The target was a DUF370 domain-containing protein from Bacillales, possibly a single domain of it. Its site combined a helical face, neighbouring strands and loops with exposed backbone, and the binder was an antibody Fv.

Target sequence: MFIHLGGEKIIRSSELIAIFDLSMGKSSKISKQYIAEAMKNKQIEIIGEEENKSLVLTQSKVYYSPISSMTLKKRAHQLLTN

Starting antibody: VH: QVQLQQSGPGLVKPSGTLSLTCAVSGASVLGNAEVSWVRQSPGRGLEWIGGILSDGTTYYSPSLKSRVTMSVDQPKNQFSLHLTSVTAADTAVYYCARINLPRVYWGQGTLVTVSS VL: DIQLTQSPSSLSVSVGDRVTITCRASQAIRSLLAWYQQKPGKAPKLLLYAASGLLSGVPSRFSGSGSGTDFTLTISSLQPEDFATYYCQHYDDIYFFGGGTKVEIK

Co-folded model of the target and the binder:
């Protein structure tokens, strides 16, 4: 089972830990701190050339995706119900 | 592709106002991003001046806060820097930046000299 | 206010050397630290953020470590293209840069 993150990047649905929305207007201290903690010991991968809309946390990597968190969450949910 | 183009005068008289503009193409000026100004003086390295978040929330460097104003012109897709009461210590290369981490896009840089 | 103290201010090194640059914050900043590379006449380039988060496309010879107040940037085997000035940066509501470390050819 796979989830498309944009561009040519796919991941196994079993690798997915969380999907975060990057469209928050206030780049608050709490958001930056949470992201920094979540990224410890993980590689960062930027998907595509477009502006990032979501952050996808997996066990080993953090992906910045041009696809909205809403769309990615819907894709993940559809795989679970199928 | 996102590009930042700076404009503004490179020579400012002491006690005058430094004014620079940064035009954004390839994305909305505020989008999912923060816009900022950074300067670099010879021998001193990089100094952050201030930033405007996507919701308009604005922060300034404590050392410059009393003299600095930043603004966004959404119809023109531009943001600007105004620094008042300039002295020779404000002579620097000024960069605008648009930050959609982990991507950081920079303007071309503008050398501003404060001199009579 | 947070002050970032980089050391050394400059290094004279040879290709192949292991390079270590330190950044010390005047108070704890958790892992809210980024590293930039800047070559003459060019804008800074982001290498790492979150202290150890290496961007894709940045060579694996670059690594970052630390949390709290003490941070390091390491280049395991210096290459000719790595001669540049390196800056640490604390990023929060207000941003602060370190004084820079110039890495020069011996």
């Amino acid at each position: 089972m796979f989830i498309h993150l944009g561009g040519e990047k796919i991941i196994r649905s079993s690798e997915l830990i969380a999907i975060f929305d990057l469209s928050m207007g206030k780049s608050s201290k709490i958001s930056k701190q949470y992201i920094a903690e979540a990224m410890k010991n993980k590689q960062i991968e930027i998907i595509g050339e477009e502006e990032n809309k979501s952050l996808v946390l997996t066990q080993s990597k953090v992906y910045y995706s041009p696809i909205s968190s809403m769309t990615l969450k819907k894709r993940a949910h559809q795989l679970l119900t199928n | 592709q996102v590009q930042l183009q700076q404009s503004g005068p490179g020579l400012v008289k002491p006690s005058g106002t430094l004014s620079l503009t940064c035009a954004v193409s390839g994305a909305s000026v505020l989008g999912n991003a923060e816009v900022s100004w950074v300067r670099q003086s010879p021998g001193r390295g990089l100094e952050w001046i201030g930033g405007i978040l996507s919701d308009g929330t604005t922060y300034y460097s404590p050392s410059l806060k009393s003299r600095v104003t930043m603004s966004v012109d959404q119809p023109k897709n531009q943001f600007s820097l105004h620094l008042t009461s300039v002295t020779a210590a404000d002579t620097a290369v000024y960069y605008c930046a648009r930050i959609n981490l982990p991507r950081v896009y920079w303007g071309q840089g503008t050398l501003v000299t404060v001199s009579s | 206010d947070i002050q970032l103290t980089q050391s050394p201010s400059s290094l004279s090194v040879s290709v192949g050397d292991r390079v270590t640059i330190t950044c010390r914050a005047s108070q704890a900043i958790r892992s809210l630290l980024a590293w930039y590379q800047q070559k003459p006449g060019k804008a800074p380039k982001l290498l790492l953020y979150a202290a150890s988060g290496l961007l894709s496309g940045v060579p694996s010879r670059f690594s970052g470590s630390g949390s709290g107040t003490d941070f390091t940037l390491t280049i395991s085997s210096l290459q000719p293209e790595d001669f540049a000035t390196y800056y640490c940066q604390h990023y929060d509501d207000i941003y602060f840069f370190g004084g820079g470390t110039k890495v020069e050819i011996k």

Every structure and every effect on binding described here came from computation, not experiment. Antibody residues carry H: or L: for the heavy or light chain and are numbered sequentially along each; target residues have no prefix.

In the starting model, the heavy chain held the loops around Gly25 and Asn52, while the light chain lay along the helix from Lys29 to Met39. Both reached a hydrophobic patch formed by Ile44, Ile46 and Tyr64.

The first candidate had tyrosine in place of L:Leu55, a CDR-L2 residue that only grazed Ile44. The predicted verdict was improved binding, and this became the parent sequence. Tyrosine packed against both Ile44 and Ile46, suggesting that its larger ring covered hydrophobic surface beyond the reach of leucine.

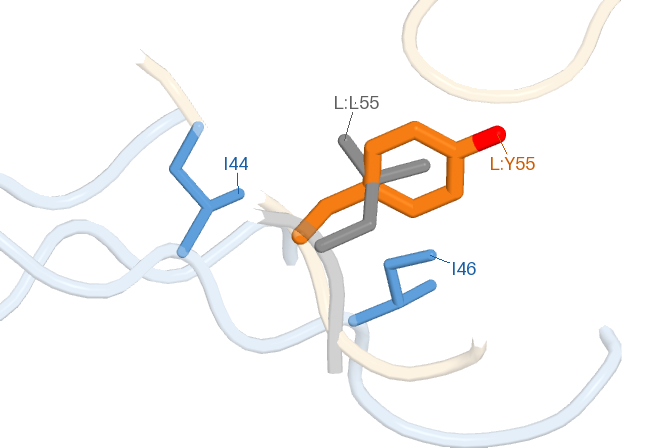
Tyrosine in place of L:Leu55 beside Ile44 and Ile46, with the old side chain gray, the new one orange and target residues blue. Only one of the repeated predictions is pictured each time, with dashes for its possible hydrogen bonds; the discussion ignores those that don't recur across predictions.

The next candidate combined histidine in place of H:Arg98, valine in place of L:Ser52 and phenylalanine in place of L:Tyr55. The arginine, in CDR-H3, had formed a salt bridge with Glu51; the serine had brushed Lys40 and Asn41, and the tyrosine had covered the isoleucines. Predicted binding moved sharply downward. Phenylalanine kept the packing and valine remained peripheral, but histidine lost the salt bridge, and nearby hydrogen bonds to Asn52 disappeared. A short, mostly neutral histidine probably could not substitute for arginine.

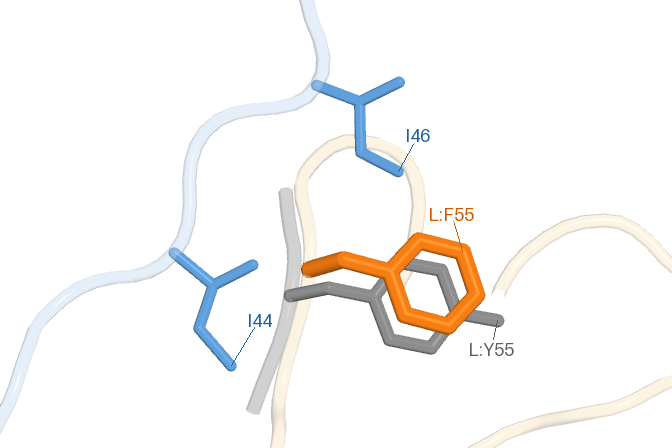
Phenylalanine in place of L:Tyr55, with Ile44 and Ile46.

Aspartate in place of H:Asn32 came with aspartate in place of L:Tyr55 and tyrosine in place of L:Asp93. The CDR-H1 asparagine had contacted Glu51 and Lys53, L:Tyr55 the isoleucines, and the CDR-L3 aspartate had paired with Lys29. Computed affinity turned out far lower, and no reliable binding pose emerged. Placing negative charge beside Glu51 and the hydrophobic patch, or removing the salt bridge, could each have contributed.

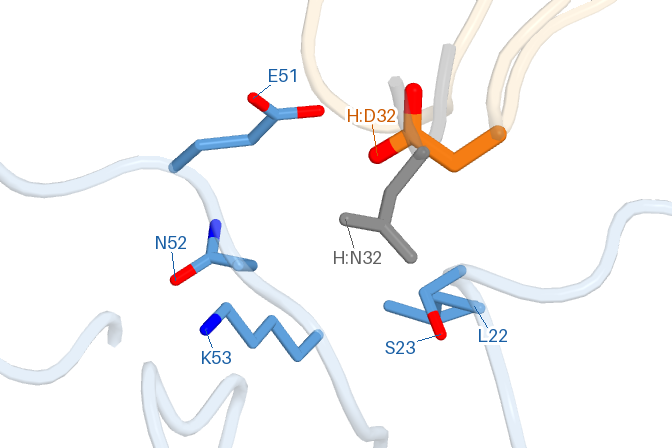
Aspartate in place of H:Asn32, near Ser23, Glu51 and Lys53.

Another candidate carried threonine in place of H:Ser54, proline in place of H:Leu101 and isoleucine in place of L:Leu54. The CDR-H2 serine had lightly touched Ser23 and Gly25, the backbone of H:Leu101 had hydrogen-bonded to Asn52, and L:Leu54 had skimmed Gln43 and Ile44. The modelled outcome was a gain, and all three mutations entered the parent sequence. Threonine hydrogen-bonded to the backbone of Ser23 and Gly25. Proline kept the Asn52 bond and added packing against Tyr64, perhaps also stiffening CDR-H3. Isoleucine made no new contact, so the heavy-chain mutations were the likelier contributors, although neither was tested alone.

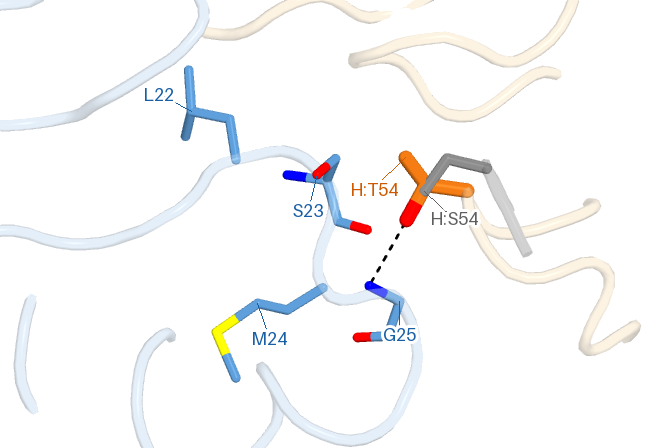
Threonine in place of H:Ser54, beside the loop from Leu22 to Gly25.

Asparagine in place of H:Glu34 was then joined by alanine in place of L:Ser31 and isoleucine in place of L:Ser52. The CDR-H1 glutamate had formed a salt bridge with Lys32, while the serines lay against Ala36 and near Lys40, respectively. The set amounted to a predicted downgrade. Alanine still met Ala36 and isoleucine packed against Lys40 and Asn41, but asparagine made no lasting contact. The added packing apparently failed to repay the lost charge pair.

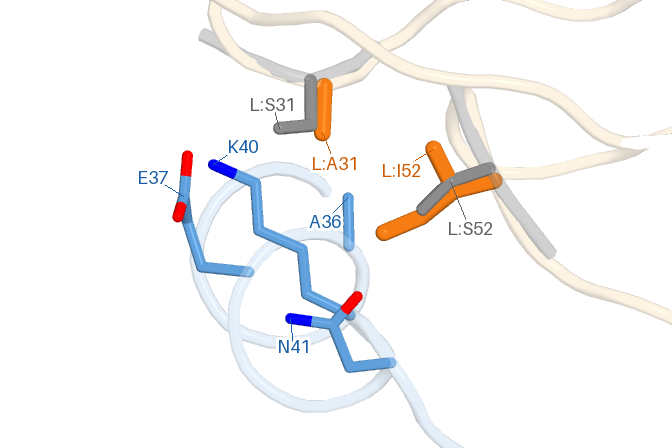
Alanine in place of L:Ser31 and isoleucine in place of L:Ser52, with Ala36, Lys40 and Asn41.

Alanine in place of L:Gly53 altered a CDR-L2 position that scarcely reached Ile44. Predicted affinity was roughly maintained, and the parent sequence stayed as it was. The new methyl group only grazed Met39 and Ile44, probably burying too little surface to matter.

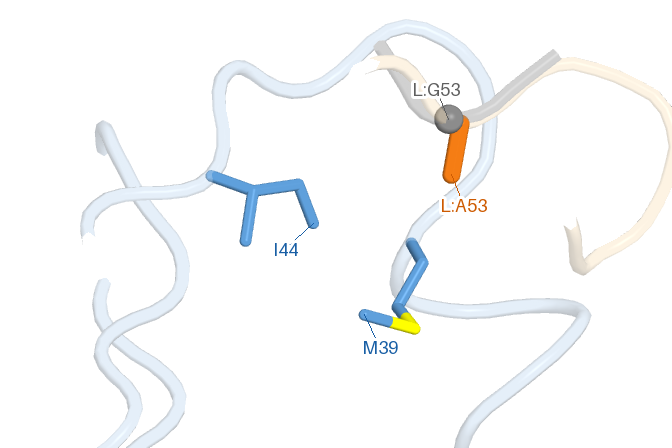
Alanine in place of L:Gly53, near Met39 and Ile44.

The following candidate had valine in place of H:Glu34, isoleucine in place of H:Leu53 and aspartate in place of the framework residue L:Tyr49. These had contacted Lys32, Gly25 and Met39, respectively. The computed verdict was worsened binding. Valine found Met24 and isoleucine reached Lys26 as well as Gly25, but the Lys32 salt bridge vanished and aspartate hardly met Met39. Losing both a charge pair and aromatic packing plausibly outweighed the additions.

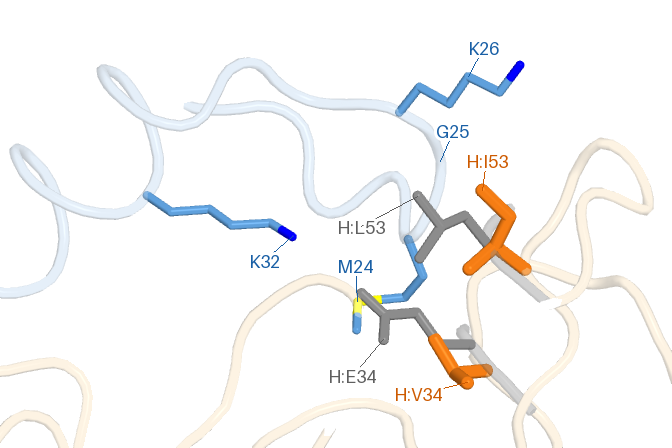
Isoleucine in place of H:Leu53 and valine in place of H:Glu34, with Met24, Gly25, Lys26 and Lys32.

Next came asparagine in place of H:Asp55, valine in place of H:Pro102 and histidine in place of L:Tyr55. The aspartate had hydrogen-bonded to the Lys26 backbone and the proline had rested on Ile46 and Tyr64; the tyrosine had no steady contact in this parent sequence. The direction of predicted binding was downward. Valine and histidine both reached the hydrophobic patch, but asparagine let go of Lys26, and H:Pro101 lost its bond to Asn52. A looser hold on both target loops may have been the cost.

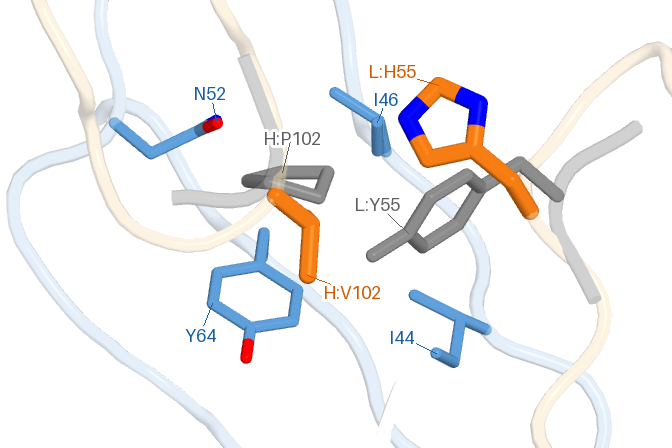
Valine in place of H:Pro102 and histidine in place of L:Tyr55, with Ile44, Ile46, Asn52 and Tyr64.

Tyrosine in place of H:Pro101 was tested alone, at the CDR-H3 position that bonded to Asn52 and lay against Tyr64. Modelled affinity turned out much lower. Tyrosine made only glancing contact with either residue, and its neighbour H:Asn100 lost packing against Glu51 and Asn52. Since leucine and proline had both preserved the backbone bond, the bulky aromatic ring probably disturbed the seating of the loop.

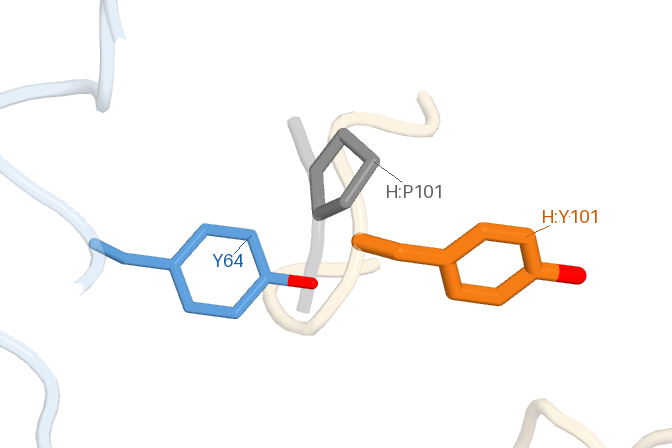
Tyrosine in place of H:Pro101, beside the target's Tyr64.

A further CDR-H3 candidate had tyrosine in place of H:Asn100, threonine in place of H:Pro101 and tyrosine in place of H:Arg103. The first two had hydrogen-bonded to Asn52, and the arginine to the backbone of Gly48 and Glu50. Against the parent sequence, the predicted outcome was a heavy loss. The complex could not be modelled with confidence, perhaps because the new rings crowded a closely fitted loop.

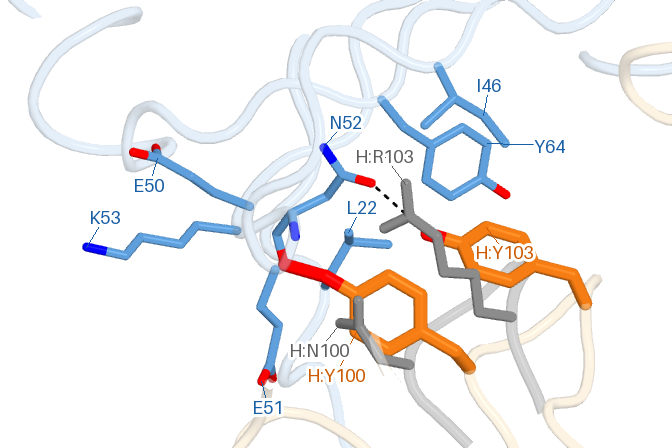
Tyrosines in place of H:Arg103 and H:Asn100, near Ile46, Glu50, Glu51 and Asn52.

Valine in place of L:Ser31 changed a CDR-L1 residue that sat against Ala36. It was best regarded as neutral for predicted binding and was not retained. Valine touched Glu37 as well as Ala36, so the position seemed to have room, although the extra contact brought no evident benefit.

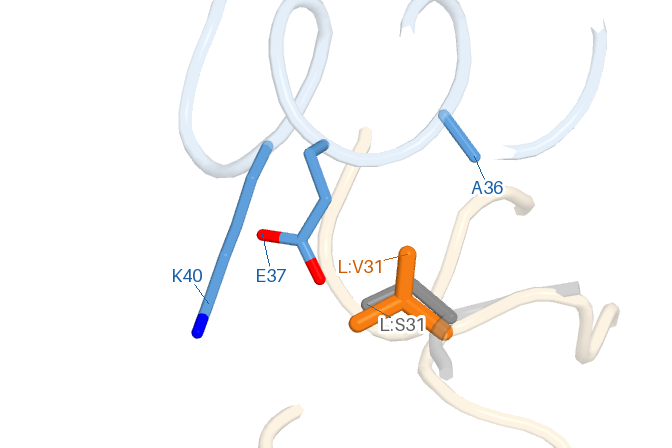
Valine in place of L:Ser31, with Ala36, Glu37 and Lys40.

Valine in place of L:Ser31 reappeared with tyrosine in place of H:Arg98 and glutamine in place of H:Arg103. The arginines had engaged Glu51 and the backbone just before it. Expected affinity decreased steeply, with no dependable pose. Because valine alone had been neutral, the likelier cause lay in CDR-H3, which had lost positive charge facing an acidic loop.

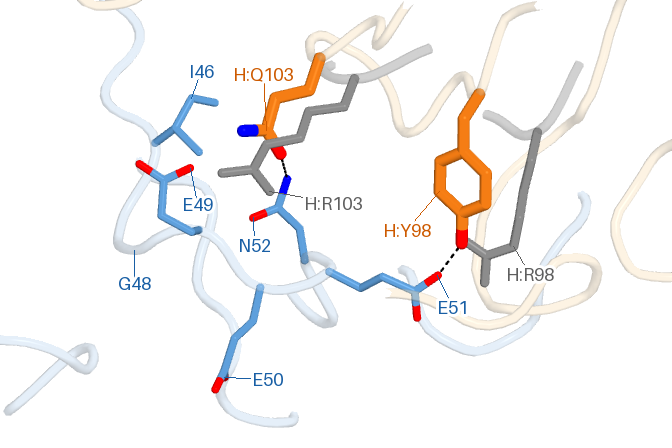
Glutamine in place of H:Arg103 and tyrosine in place of H:Arg98, near Glu49, Glu50 and Glu51.

Aspartate in place of H:Asn100 was combined with glycine in place of L:Arg30 and aspartate in place of L:Gly53. The asparagine had fitted against Glu51 and Asn52, the arginine against Gln33, and the glycine had bordered Ile44. The verdict from modelling was greatly worsened binding, and the antibody's placement was uncertain. Repulsion from Glu51, charge beside Ile44 and lost helix packing were all possible explanations.

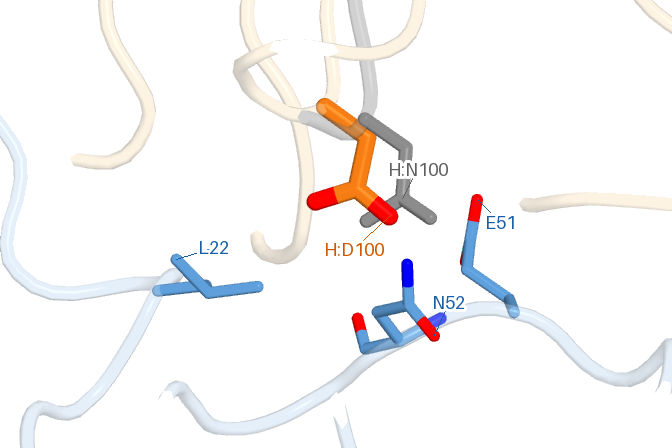
Aspartate in place of H:Asn100, overlaid on the parent sequence's pose near Leu22, Glu51 and Asn52.

Another candidate put tyrosines in place of H:Leu53, H:Asp55 and H:Asn100. The first two had held the turn at Gly25 and Lys26, and the third Glu51 and Asn52. Predicted binding headed steeply downward, and no convincing complex formed. Large rings may have been unable to reproduce the close backbone hydrogen bonds of aspartate and asparagine.

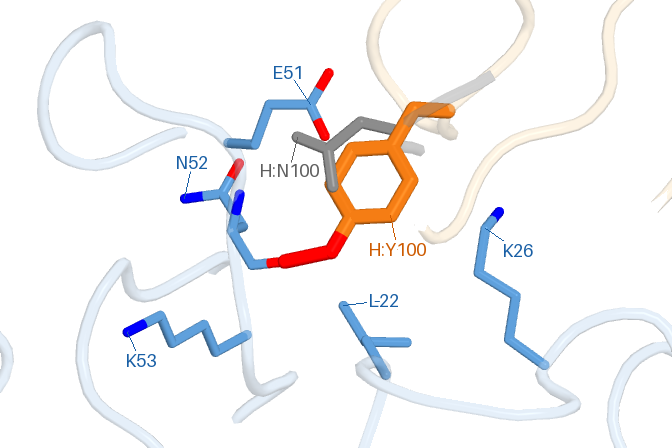
Tyrosine in place of H:Asn100, with Leu22, Glu51, Asn52 and Lys53.

Asparagine in place of H:Arg103 was then tried with tyrosine in place of L:Ser31 and alanine in place of L:Gly53. The arginine had contacted Ile46, Gly48 and Glu50, the serine Ala36, and the glycine, faintly, Ile44. The computed outcome was a gain, making this the new parent sequence. Tyrosine stretched along the helix over Ala36, Glu37 and Lys40, while asparagine and alanine hardly touched the target. CDR-H2 also shifted its contacts, with H:Thr54 now bonding to the Met24 backbone. Broader helix coverage was a plausible reason, though it was not isolated, and the contacts of H:Arg103 proved dispensable in this combination.

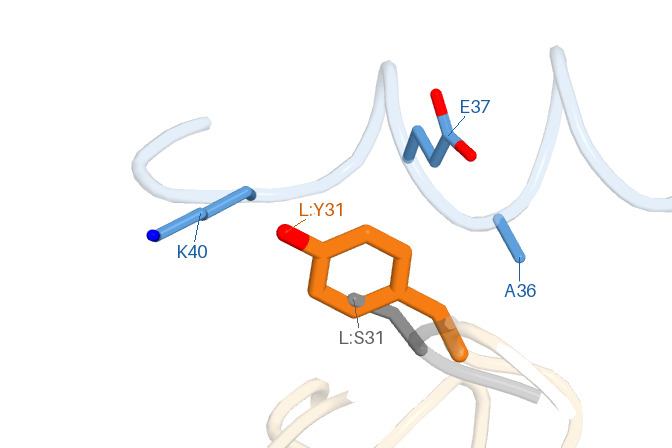
Tyrosine in place of L:Ser31, with Ala36, Glu37 and Lys40.

The next candidate carried phenylalanine in place of L:Leu32, glutamate in place of L:Ser56 and methionine in place of L:Asp93. The leucine had nestled against Lys32 and Gln33, while the others only brushed Ile46 and Lys32, respectively. This represented a severe downgrade in predicted binding. No trustworthy pose was available to explain it, although phenylalanine might have crowded the helix.

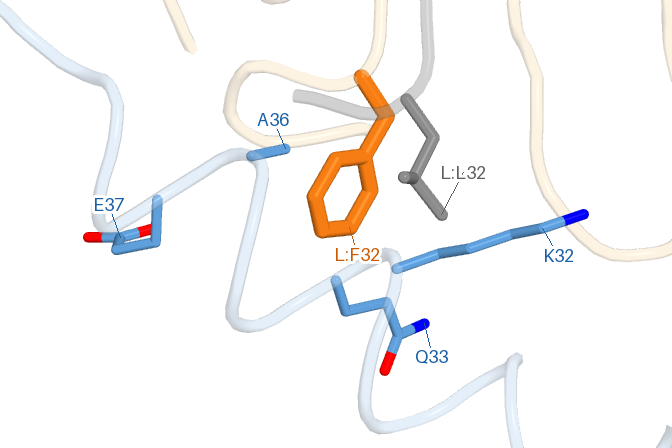
Phenylalanine in place of L:Leu32, beside Lys32, Gln33 and Ala36.

Phenylalanine in place of L:Tyr31 accompanied isoleucine in place of L:Leu32 and glutamine in place of L:Tyr49. The first two had covered the helix between Lys32 and Lys40, and the third Met39 and Ile44. Relative to the parent sequence, modelled affinity decreased greatly. Phenylalanine kept the same partners, but isoleucine lost Lys32, and glutamine gave up Ile44 while hydrogen-bonding to Tyr64. CDR-H2 contacts with Met24 were also lost. Thinner packing probably contributed, though these modest changes did not fully explain so large a fall.

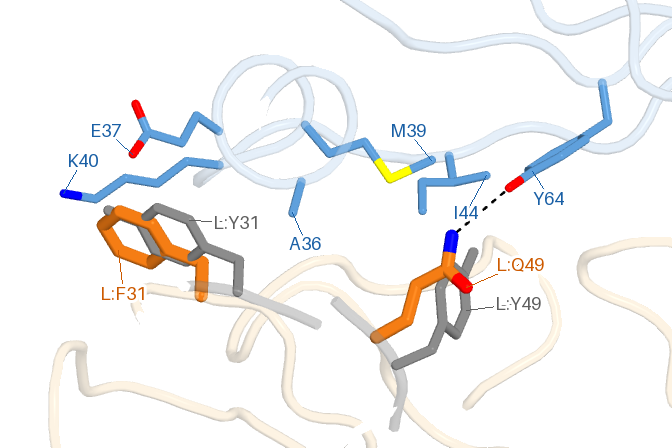
Phenylalanine in place of L:Tyr31 and glutamine in place of L:Tyr49, with Ala36, Met39, Ile44 and Tyr64.

Lysine in place of H:Thr54 came with tryptophan in place of H:Thr57 and asparagine in place of L:Tyr31. H:Thr54 had bonded to Met24, H:Thr57 had skirted Lys26, and the tyrosine had lain along the helix. The predicted verdict was much worse binding, without a credible pose. Bulk and positive charge near Lys26 may have disrupted CDR-H2, while asparagine offered the helix less surface.

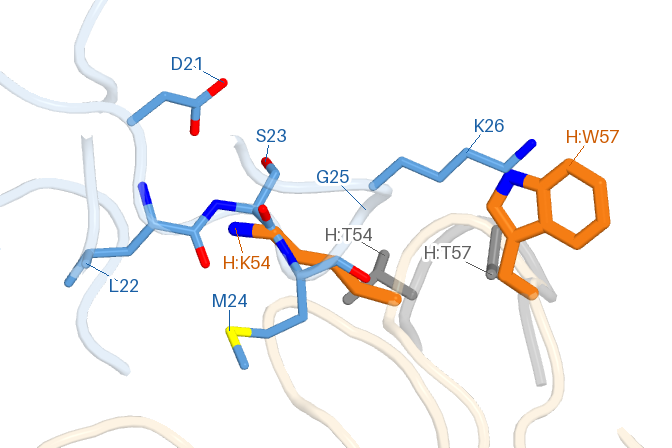
Tryptophan in place of H:Thr57 and lysine in place of H:Thr54, overlaid on the parent sequence's pose beside Asp21 through Lys26.

The best design overall therefore carried H:Thr54, H:Pro101, H:Asn103, L:Tyr31, L:Ala53, L:Ile54 and L:Tyr55. Its predicted binding was far better than that of the starting antibody, and its interface was modelled with moderate confidence.

Final antibody: VH: QVQLQQSGPGLVKPSGTLSLTCAVSGASVLGNAEVSWVRQSPGRGLEWIGGILTDGTTYYSPSLKSRVTMSVDQPKNQFSLHLTSVTAADTAVYYCARINPPNVYWGQGTLVTVSS VL: DIQLTQSPSSLSVSVGDRVTITCRASQAIRYLLAWYQQKPGKAPKLLLYAASAIYSGVPSRFSGSGSGTDFTLTISSLQPEDFATYYCQHYDDIYFFGGGTKVEIK

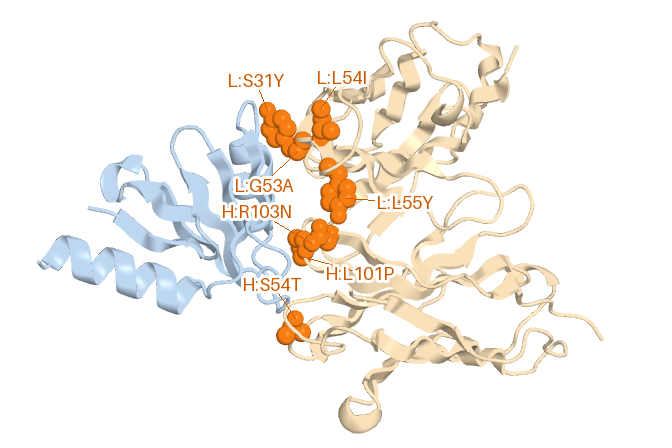
The final complex, with the target pale blue, the antibody pale orange and side chains that differ from the start shown as orange spheres.

At the target's loops, the predictions favored compact residues able to hydrogen-bond to backbone: H:Thr54 and H:Asp55 along Met24 to Lys26, and H:Asn100 at Asn52. They also favored a positive H:Arg98 opposite Glu51, with H:Pro101 beside Asn52 and H:Pro102 against Ile46 and Tyr64. The helix and strands appeared to suit aromatic and hydrophobic surfaces, supplied by L:Tyr31, L:Leu32 and L:Tyr49, flanked by L:Arg30 near Glu37 and L:Asp92 near Lys29 and Lys32. L:Tyr55 gave the only predicted gain traced to a single mutation, although its contacts came and went in later models.

The clearest thing to avoid was tyrosine in place of H:Pro101. Less directly, because the mutations came in groups, the predictions argued against bulky residues in CDR-H2 or in place of H:Asn100, against new negative charge beside Glu51 or the hydrophobic patch, and against removing the charge of H:Arg98 or H:Glu34 or the ring of L:Tyr49.